# Editing a minibinder against a DUF2470 domain-containing protein

The target was a DUF2470 domain-containing protein from Cyanobacteriota.

Target sequence: MADPLTPAISDRICKHMNDDHAEAIALYARALGQQPEATAATMLRIDAQGMDLEAQVNGDTVPLRIAFDHELADSEDAHQTLIALVKQARASLTSA

Starting binder sequence: HLSEKEEKERWMYAFTLAIFSNVLGYFLDAMRIYLRRIKAGEDVEENKRLYEEAKRGFERMLEAMERKYGDVLGKDFEEFKRKLKEVVAQ

Structure prediction before any mutation:
């Protein structure tokens, strides 16, 4: 179901990702946020242009902003984009 | 047709499985790459560390999926785990 990306929808997406997909968020931080030593990360918010994370890097909390390659249209686009970013992280393995 | 609530639940389940399968795929691909580098003698200490990190990530993902969705996934999930562990064991 496609909902507009309101702050309430952002909170729902972030809660689900933080509750169920902590490994994916850490992967985003390492591969897309250029924090290869990040051991964990939290998704703070998602908007049409990107997402804000906090990464745990060597005992420090490092704020990160990850930009999307397009403006998100709705919550369905946000979820599909989050899947695509894991695939992007997978692809980066062969370029490293 | 499913109710609106049921459609949202099915959609979120599909999203959850898509994230899980791609993250597990990441860890499997990573383990293969790191093992190949170790065999080739390339940065052996670093790639051993990276391999163990990927293996721990794979195991954590399976545990989280089982804890959160084991009852819903049932016997299909047990067969899926078994097949993935065979691949990881090489």
């Amino acid at each position: 179901m496609a909902d507009p990306l309101t702050p309430a929808i952002s909170d729902r997406i972030c809660k689900h990702m933080n509750d169920d997909h902590a490994e994916a968020i850490a992967l985003y931080a390492r591969a897309l946020g250029q924090q290869p030593e990040a051991t964990a990360a939290t998704m703070l918010r998602i908007d049409a242009q990107g997402m804000d994370l906090e990464a745990q890097v060597n005992g420090d909390t490092v704020p990160l902003r990850i930009a999307f390659d397009h403006e998100l249209a709705d919550s369905e686009d946000a979820h599909q984009t989050l899947i695509a970013l894991v695939k992007q992280a997978r692809a980066s393995l062969t370029s490293a | 047709h499913l109710s609106e609530k049921e459609e949202k639940e099915r959609w979120m389940y599909a999203f959850t499985l898509a994230i899980f399968s791609n993250v597990l795929g990441y860890f499997l691909d990573a383990m293969r790459i790191y093992l190949r580098r170790i065999k080739a003698g390339e940065d052996v200490e670093e790639n051993k560390r990276l391999y163990e990190e990927a293996k721990r990530g794979f195991e954590r993902m399976l545990e989280a999926m089982e804890r959160k969705y084991g009852d819903v996934l049932g016997k299909d999930f047990e067969e899926f785990k078994r097949k993935l562990k065979e691949v990881v064991a090489q």

All structures and changes in binding described here were predicted by computation, not measured.

## Step 1: p.Tyr26Met/p.Tyr69Phe

In the starting design, which was the first lead, binder Tyr26 on helix 1 lay against target Leu27, Ala89, Arg90 and Leu93. Binder Tyr69 on helix 2 hydrogen-bonded to target Asp20.

Under p.Tyr26Met/p.Tyr69Phe, predicted binding was far worse. The variant could not be placed reliably on the target. Methionine lacks tyrosine's broad ring and phenylalanine lacks its hydroxyl, so either edit could have been responsible.

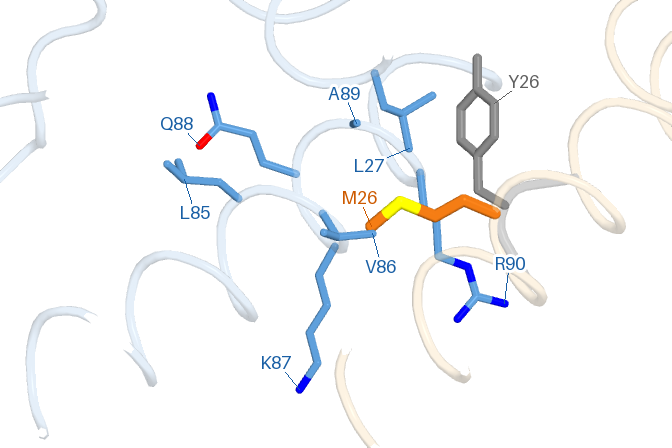
Binder p.Tyr26Met overlaid on the earlier pose, with the old side chain gray, the new one orange and target residues, including Leu27 and Arg90, blue. Only one of the repeated predictions is pictured each time, with dashes for its possible hydrogen bonds; only those that persist from model to model count as bonds in the text.

## Step 2: p.Ile19Thr/p.Ile33Glu

Binder Ile19, midway along helix 1, touched target His21 and Ile83. Farther along, binder Ile33 rested on target Leu93.

The prediction for p.Ile19Thr/p.Ile33Glu was that binding fell sharply. No dependable complex emerged. Both edits put polar groups where hydrocarbon had met the target, which probably weakened hydrophobic packing.

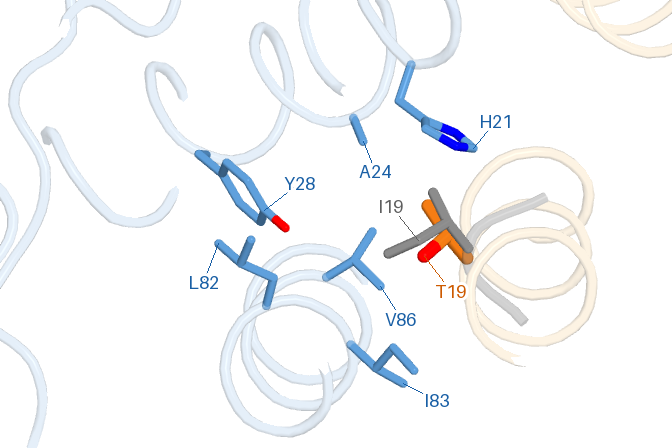
Binder p.Ile19Thr near target His21, Ile83 and Val86.

## Step 3: p.Lys8Ile/p.Phe15Asn

On helix 1, binder Lys8 touched target Met1, while binder Phe15 nestled among target His16, Met17, His79, Leu82 and Ile83.

The p.Lys8Ile/p.Phe15Asn variant was predicted to bind much more weakly. Binder Ile8 met target Ile9 and Arg12, but binder Asn15 reached only target His79, to which it hydrogen-bonded. A small amide probably could not fill the space left by the ring, although the edits were not tested separately.

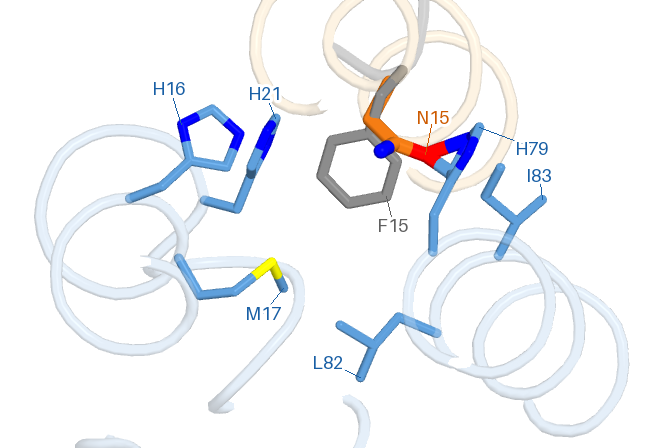
Binder p.Phe15Asn near target His16, Met17, His79, Leu82 and Ile83.

## Step 4: p.Glu7Phe/p.Ile19Glu

Binder Glu7 had no lasting contact with the target, whereas binder Ile19 sat against target His21 and Ile83.

The binder with p.Glu7Phe/p.Ile19Glu was predicted to underperform the current lead by a wide margin. Its position on the target was uncertain. A likely cause was the cost of stripping water from a carboxylate at the largely nonpolar site around binder position 19.

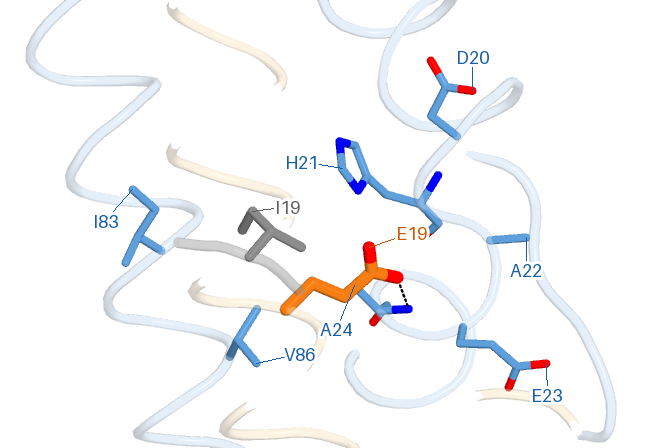
Binder p.Ile19Glu near target His21, Ile83 and Val86.

## Step 5: p.Phe15Glu/p.Thr16Arg

Binder Phe15 filled the pocket around target Met17 and Leu82. Its neighbour Thr16 hydrogen-bonded to target His16 and touched target His21.

Of the current lead and the p.Phe15Glu/p.Thr16Arg variant, the better predicted binder was the lead, by far. The variant adopted a different pose, in which neither new residue held on to the target. The charged side chains were probably incompatible with the close fit of the original arrangement.

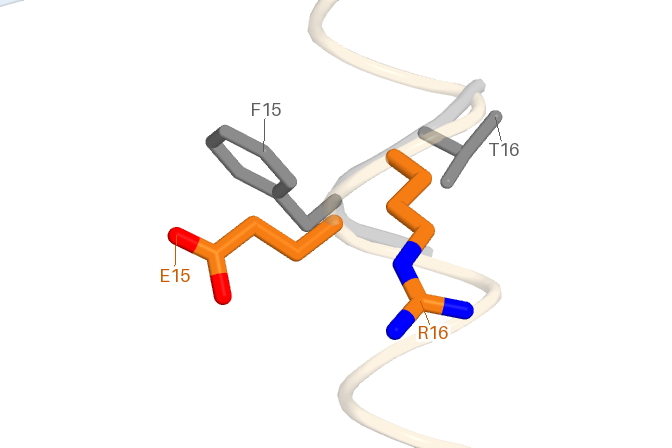
Binder p.Phe15Glu/p.Thr16Arg, with the old binder overlaid on the new pose and no target residue near enough to draw.

## Step 6: p.Trp11Arg/p.Ala64Lys

Binder Trp11 on helix 1 leaned on target Glu76 and His79. Binder Ala64 on helix 2 made no consistent contact.

Under p.Trp11Arg/p.Ala64Lys, predicted binding was better, and both edits were carried forward in the current lead. Binder Arg11 hydrogen-bonded to the backbone of target Met1. Binder Lys64 bonded to the backbone of target Asp20 and formed a salt bridge with target Glu23, while binder Lys8 gained one with target Asp3. Added positive charge plausibly suited these acidic surroundings, but neither edit could be credited alone.

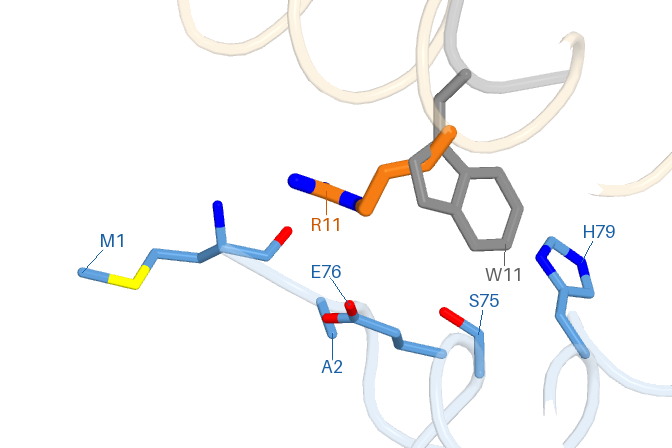
Binder p.Trp11Arg near target Met1, Glu76 and His79.

## Step 7: p.Thr16Ile/p.Ile19Gln

In the new lead, binder Thr16 hydrogen-bonded to target His16, and binder Ile19 touched target His21, Ile83 and Val86.

The prediction for p.Thr16Ile/p.Ile19Gln was a steep drop in binding. No trustworthy pose was obtained. Isoleucine could not supply threonine's hydroxyl, and glutamine again made binder position 19 polar. As in steps 2 and 4, that position appeared to need a hydrophobic side chain.

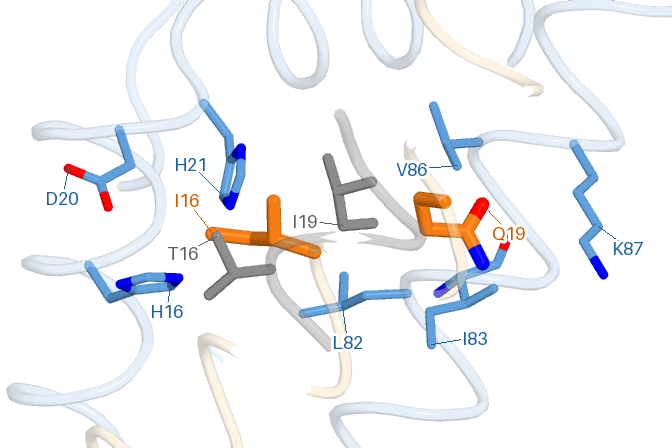
Binder p.Thr16Ile/p.Ile19Gln overlaid on the earlier pose, near target His16, His21, Ile83 and Val86.

## Step 8: p.Asn22Asp/p.Tyr69Glu

Binder Asn22 touched target Val86 and Lys87 and hydrogen-bonded to target Arg90. Binder Tyr69 hydrogen-bonded to target Asp20.

The p.Asn22Asp/p.Tyr69Glu variant was expected to bind less well than the current lead. Binder Asp22 formed salt bridges with target Lys87 and Arg90, but binder Glu69 found no partner. Losing the tyrosine's bond and placing an acid near target Asp20 may have outweighed the new charge pairs.

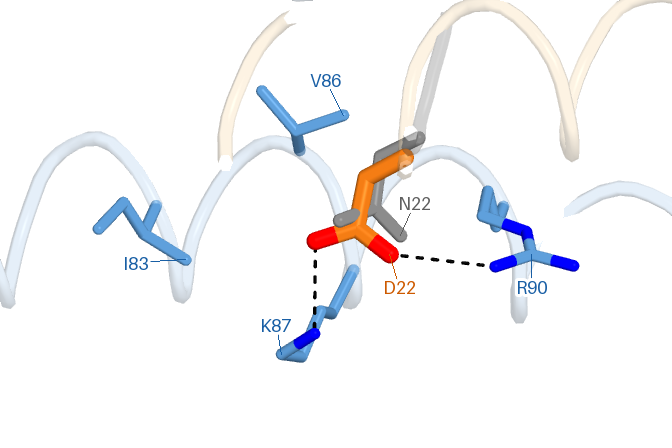
Binder p.Asn22Asp near target Val86, Lys87 and Arg90.

## Step 9: p.Lys8Asn/p.Arg36Phe

Binder Lys8 formed a salt bridge with target Asp3, while binder Arg36, late in helix 1, had no regular target partner.

The binder with p.Lys8Asn/p.Arg36Phe roughly matched the current lead in predicted binding, and the lead was retained. Binder Asn8 only grazed target Met1, Ala2 and Asp3, and binder Phe36 stayed off the interface. The salt bridge seemed dispensable, perhaps because it involved the target's terminal loop.

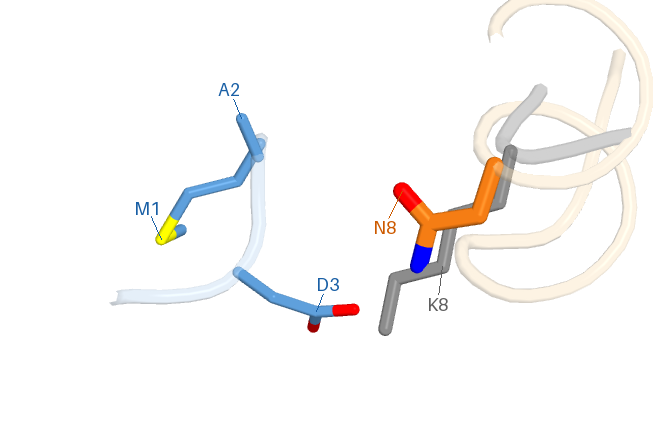
Binder p.Lys8Asn near target Met1, Ala2 and Asp3.

## Step 10: p.Ala30Met/p.Phe77Val

Binder Ala30 on helix 1 just brushed target Thr94. Binder Phe77 on helix 2 lay outside the interface.

Of the current lead and the p.Ala30Met/p.Phe77Val variant, the better predicted binder was the variant, which became the lead with both edits. Binder Met30 made only glancing contact with target Leu93 and Thr94, and binder Val77 remained uninvolved. Elsewhere, binder Val23 gained contact with target Glu23, and binder Lys64 exchanged its salt bridge for a hydrogen bond to the backbone of target Asp19. These small shifts did not clearly explain the gain.

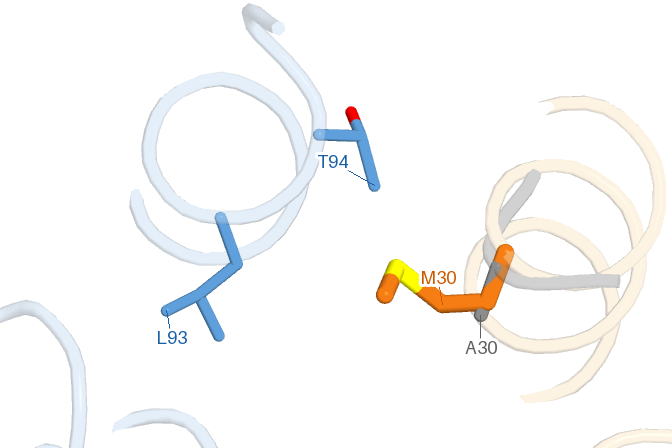
Binder p.Ala30Met near target Leu93 and Thr94.

## Step 11: p.Gly25Ala/p.Tyr69Ile

Binder Gly25 scarcely reached target Arg90, while binder Tyr69 both rested against and hydrogen-bonded to target Asp20.

Under p.Gly25Ala/p.Tyr69Ile, predicted binding was worse than the current lead's. Binder Ala25 met target Arg90, but binder Asn22 lost its hydrogen bond to that arginine, and binder Ile69 did not engage the target. As in step 8, removing the tyrosine was a plausible cause.

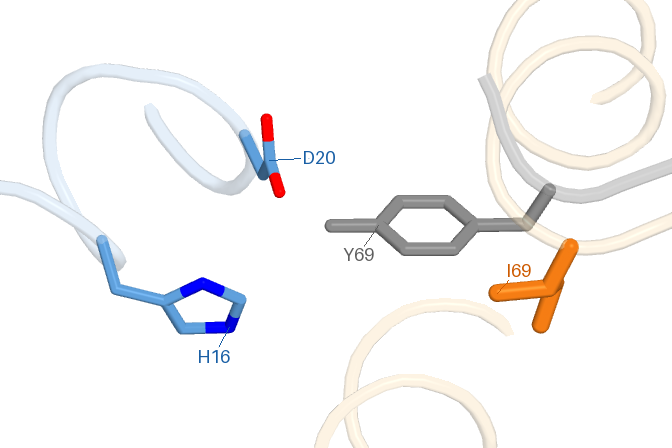
Binder p.Tyr69Ile near target His16 and Asp20.

## Step 12: p.Asn22Phe/p.Lys64Arg

Binder Asn22 touched target Val86 and hydrogen-bonded to target Arg90. Binder Lys64 bonded to the backbone of target Asp19 and Asp20.

The prediction for p.Asn22Phe/p.Lys64Arg was that binding stayed about level, so the lead stood. Binder Phe22 lay against target Ile83, Val86 and Lys87. Binder Arg64 kept the backbone bond to target Asp20 and paired with target Glu23. The new contacts may have compensated for the lost hydrogen bonds.

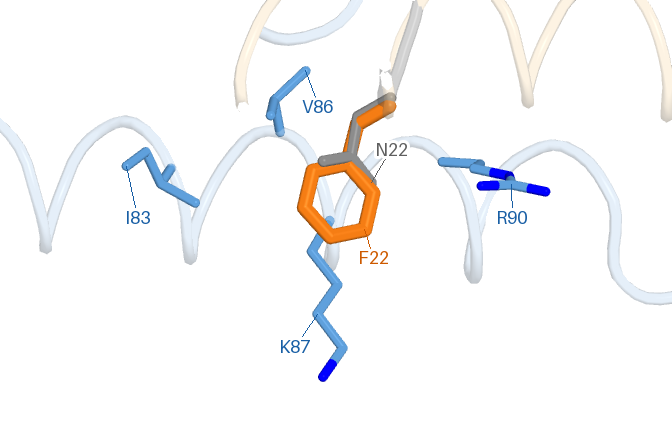
Binder p.Asn22Phe near target Ile83, Val86, Lys87 and Arg90.

## Step 13: p.Phe15Met/p.Arg37Phe

Binder Phe15 was still surrounded by target His16, Met17, His79, Leu82 and Ile83. Binder Arg37 only skimmed target Ala96.

The p.Phe15Met/p.Arg37Phe variant was predicted to bind far less well than the current lead. The binder shifted, and neither new side chain kept a stable target contact. Methionine is hydrophobic but flexible, so this result, together with steps 3 and 5, suggested that the pocket preferred a flat, rigid ring.

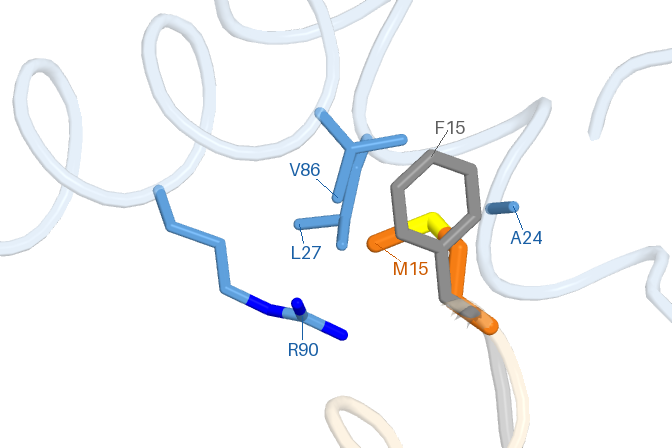
Binder p.Phe15Met, with the old binder overlaid on the new pose, near target Ala24, Leu27, Val86 and Arg90.

## Step 14: p.Ser21Arg/p.Gly25Ile

Binder Ser21 and Gly25, a helical turn apart, each made only faint contact with target Arg90.

The binder with p.Ser21Arg/p.Gly25Ile was predicted to perform about as well as the current lead and was not adopted. Binder Ile25 settled against target Arg90, while binder Arg21 had no persistent target partner. There appeared to be room for larger side chains here, but little reward for them.

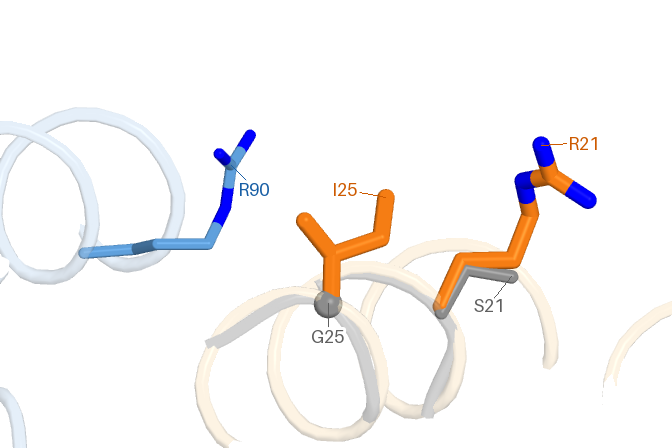
Binder p.Ser21Arg/p.Gly25Ile near target Arg90.

## Step 15: p.Gly25Trp/p.Asp29Leu

Binder Gly25 lay at the fringe of target Arg90. Binder Asp29 formed a salt bridge with that arginine and touched target Thr94.

Of the current lead and the p.Gly25Trp/p.Asp29Leu variant, neither was clearly the better predicted binder, and the lead was kept. Binder Trp25 hardly engaged target Arg90, while binder Leu29 rested on target Arg90 and Thr94. Arginine offers a hydrocarbon stem as well as a charge, so packing may have substituted for the salt bridge.

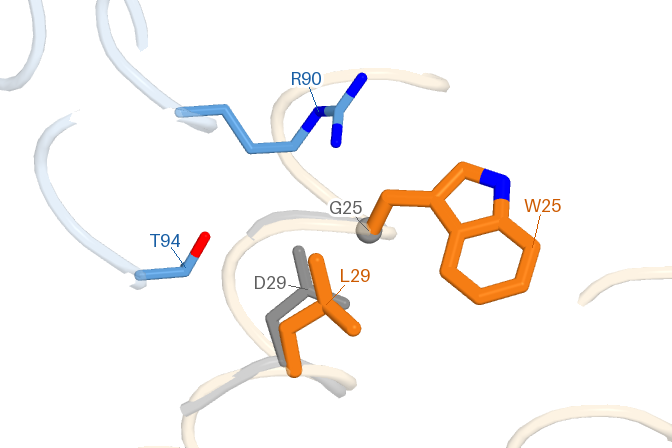
Binder p.Gly25Trp/p.Asp29Leu near target Arg90 and Thr94.

## Step 16: p.Arg36Lys/p.Met61Leu

Binder Arg36 sat clear of the interface, and binder Met61 on helix 2 touched target Glu23.

Under p.Arg36Lys/p.Met61Leu, predicted binding was essentially unaffected, and neither edit was kept. Binder Leu61 preserved the contact with target Glu23, and binder Lys36 remained unengaged. Both edits conserved the side chain's character, which probably explained the tolerance.

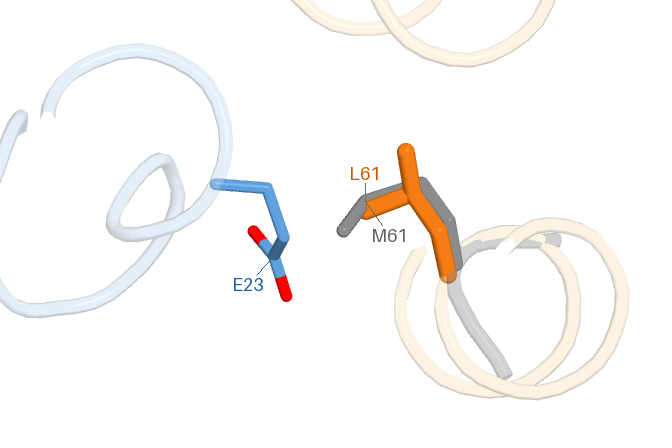
Binder p.Met61Leu near target Glu23.

## Step 17: p.Phe15Gln/p.Met30His

Binder Phe15 occupied its pocket between the target helices bearing Met17 and Leu82. Binder Met30 lightly touched target Leu93 and Thr94.

The prediction for p.Phe15Gln/p.Met30His was that binding fell far below the current lead's. No reliable bound arrangement was found. Loss of the ring was the likelier cause, since every variant lacking it had fared similarly, although a contribution from binder His30 could not be excluded.

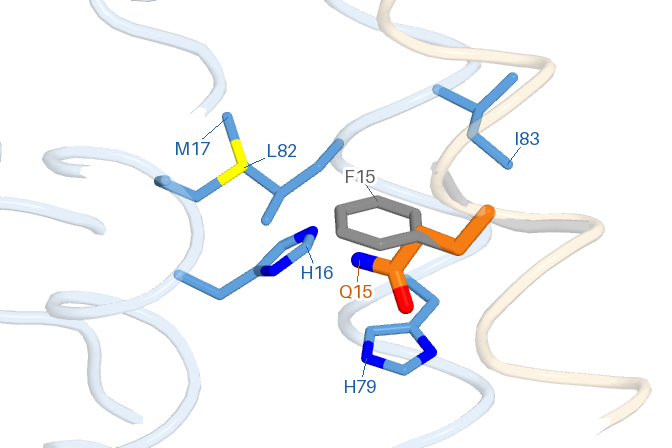
Binder p.Phe15Gln overlaid on the earlier pose, near target His16, Met17, His79, Leu82 and Ile83.

## Step 18: p.Glu4Ser/p.Lys64Asn

Binder Glu4 made marginal contact with target Met1, and binder Lys64 hydrogen-bonded to the backbone of target Asp19 and Asp20.

The p.Glu4Ser/p.Lys64Asn variant was expected to bind about as well as the current lead, which stayed in place. Neither new residue maintained a target contact, but binder Lys68 picked up a bond to the backbone of target Asp19. This nearby lysine may have covered for the missing one.

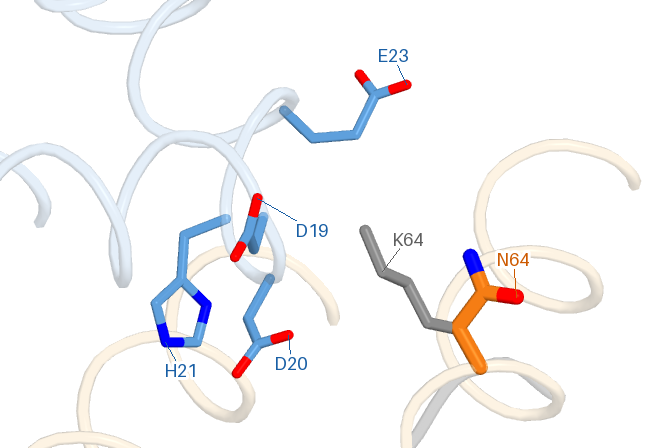
Binder p.Lys64Asn near target Asp19, Asp20 and Glu23.

## Step 19: p.Ile33Gln/p.Lys64His

Binder Ile33 rested on target Thr94, while binder Lys64 reached the backbone of target Asp19 and Asp20.

The binder with p.Ile33Gln/p.Lys64His approximately matched the current lead in predicted binding and did not replace it. Binder Gln33 hydrogen-bonded to the backbone of target Thr94, and binder His64 to target Asp20. Both positions apparently accepted other kinds of contact.

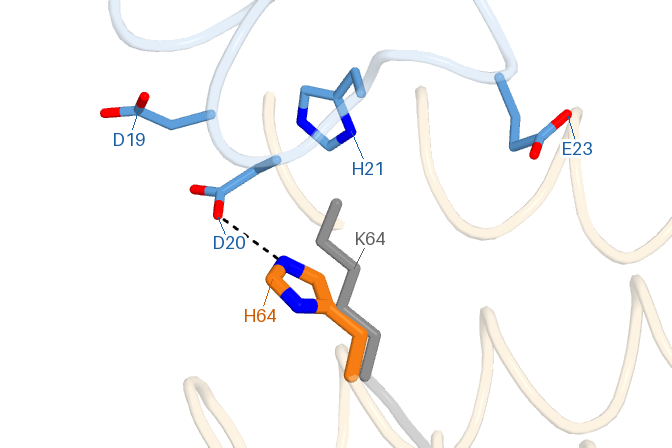
Binder p.Lys64His near target Asp19, Asp20 and Glu23.

## The final design and what the target wants

The best design was the lead from step 10, carrying p.Trp11Arg/p.Ala30Met/p.Ala64Lys/p.Phe77Val. It was predicted to bind far better than the start. Its interface was modelled with confidence and included a salt bridge between binder Arg11 and target Glu76.

Final binder sequence: HLSEKEEKERRMYAFTLAIFSNVLGYFLDMMRIYLRRIKAGEDVEENKRLYEEAKRGFERMLEKMERKYGDVLGKDVEEFKRKLKEVVAQ

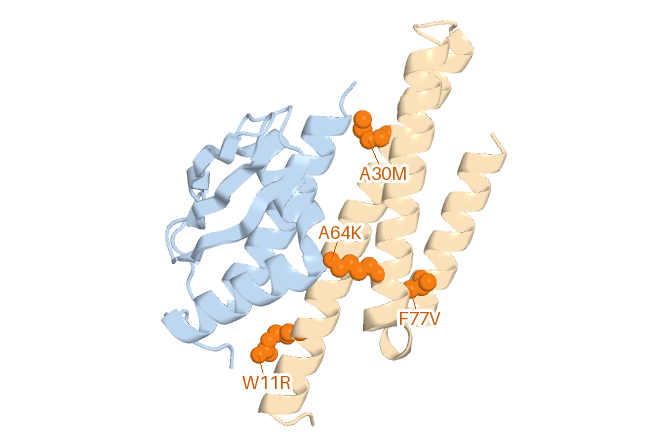
The final complex, with the target pale blue, the binder pale orange and side chains that differ from the start as orange spheres.

Because edits came in pairs, preferences at single positions remained inferences. Above all, the predictions favored a hydrophobic centre on binder helix 1: aromatic Phe15 among target His16, Met17, His79, Leu82 and Ile83, and branched Ile19 against target His21, Ile83 and Val86. They also favored binder Tyr69 on helix 2 as a hydrogen-bond donor to target Asp20. With less evidence, they supported keeping binder Thr16, whose hydroxyl suited target His16, and binder Tyr26, whose ring spanned target Leu27, Arg90 and Leu93.

Around that centre, the predictions favored binder Arg11 with Lys64 near acidic target residues, and binder Met30 with Val77 for reasons that remained unclear. Binder position 64 also accepted arginine, asparagine or histidine, and positions 22, 25 and 29 tolerated larger or more hydrophobic side chains without evident gain. The changes to avoid, according to the predictions, were removing the ring at binder position 15, even for methionine, making position 19 polar or charged, and giving up the tyrosine at position 69.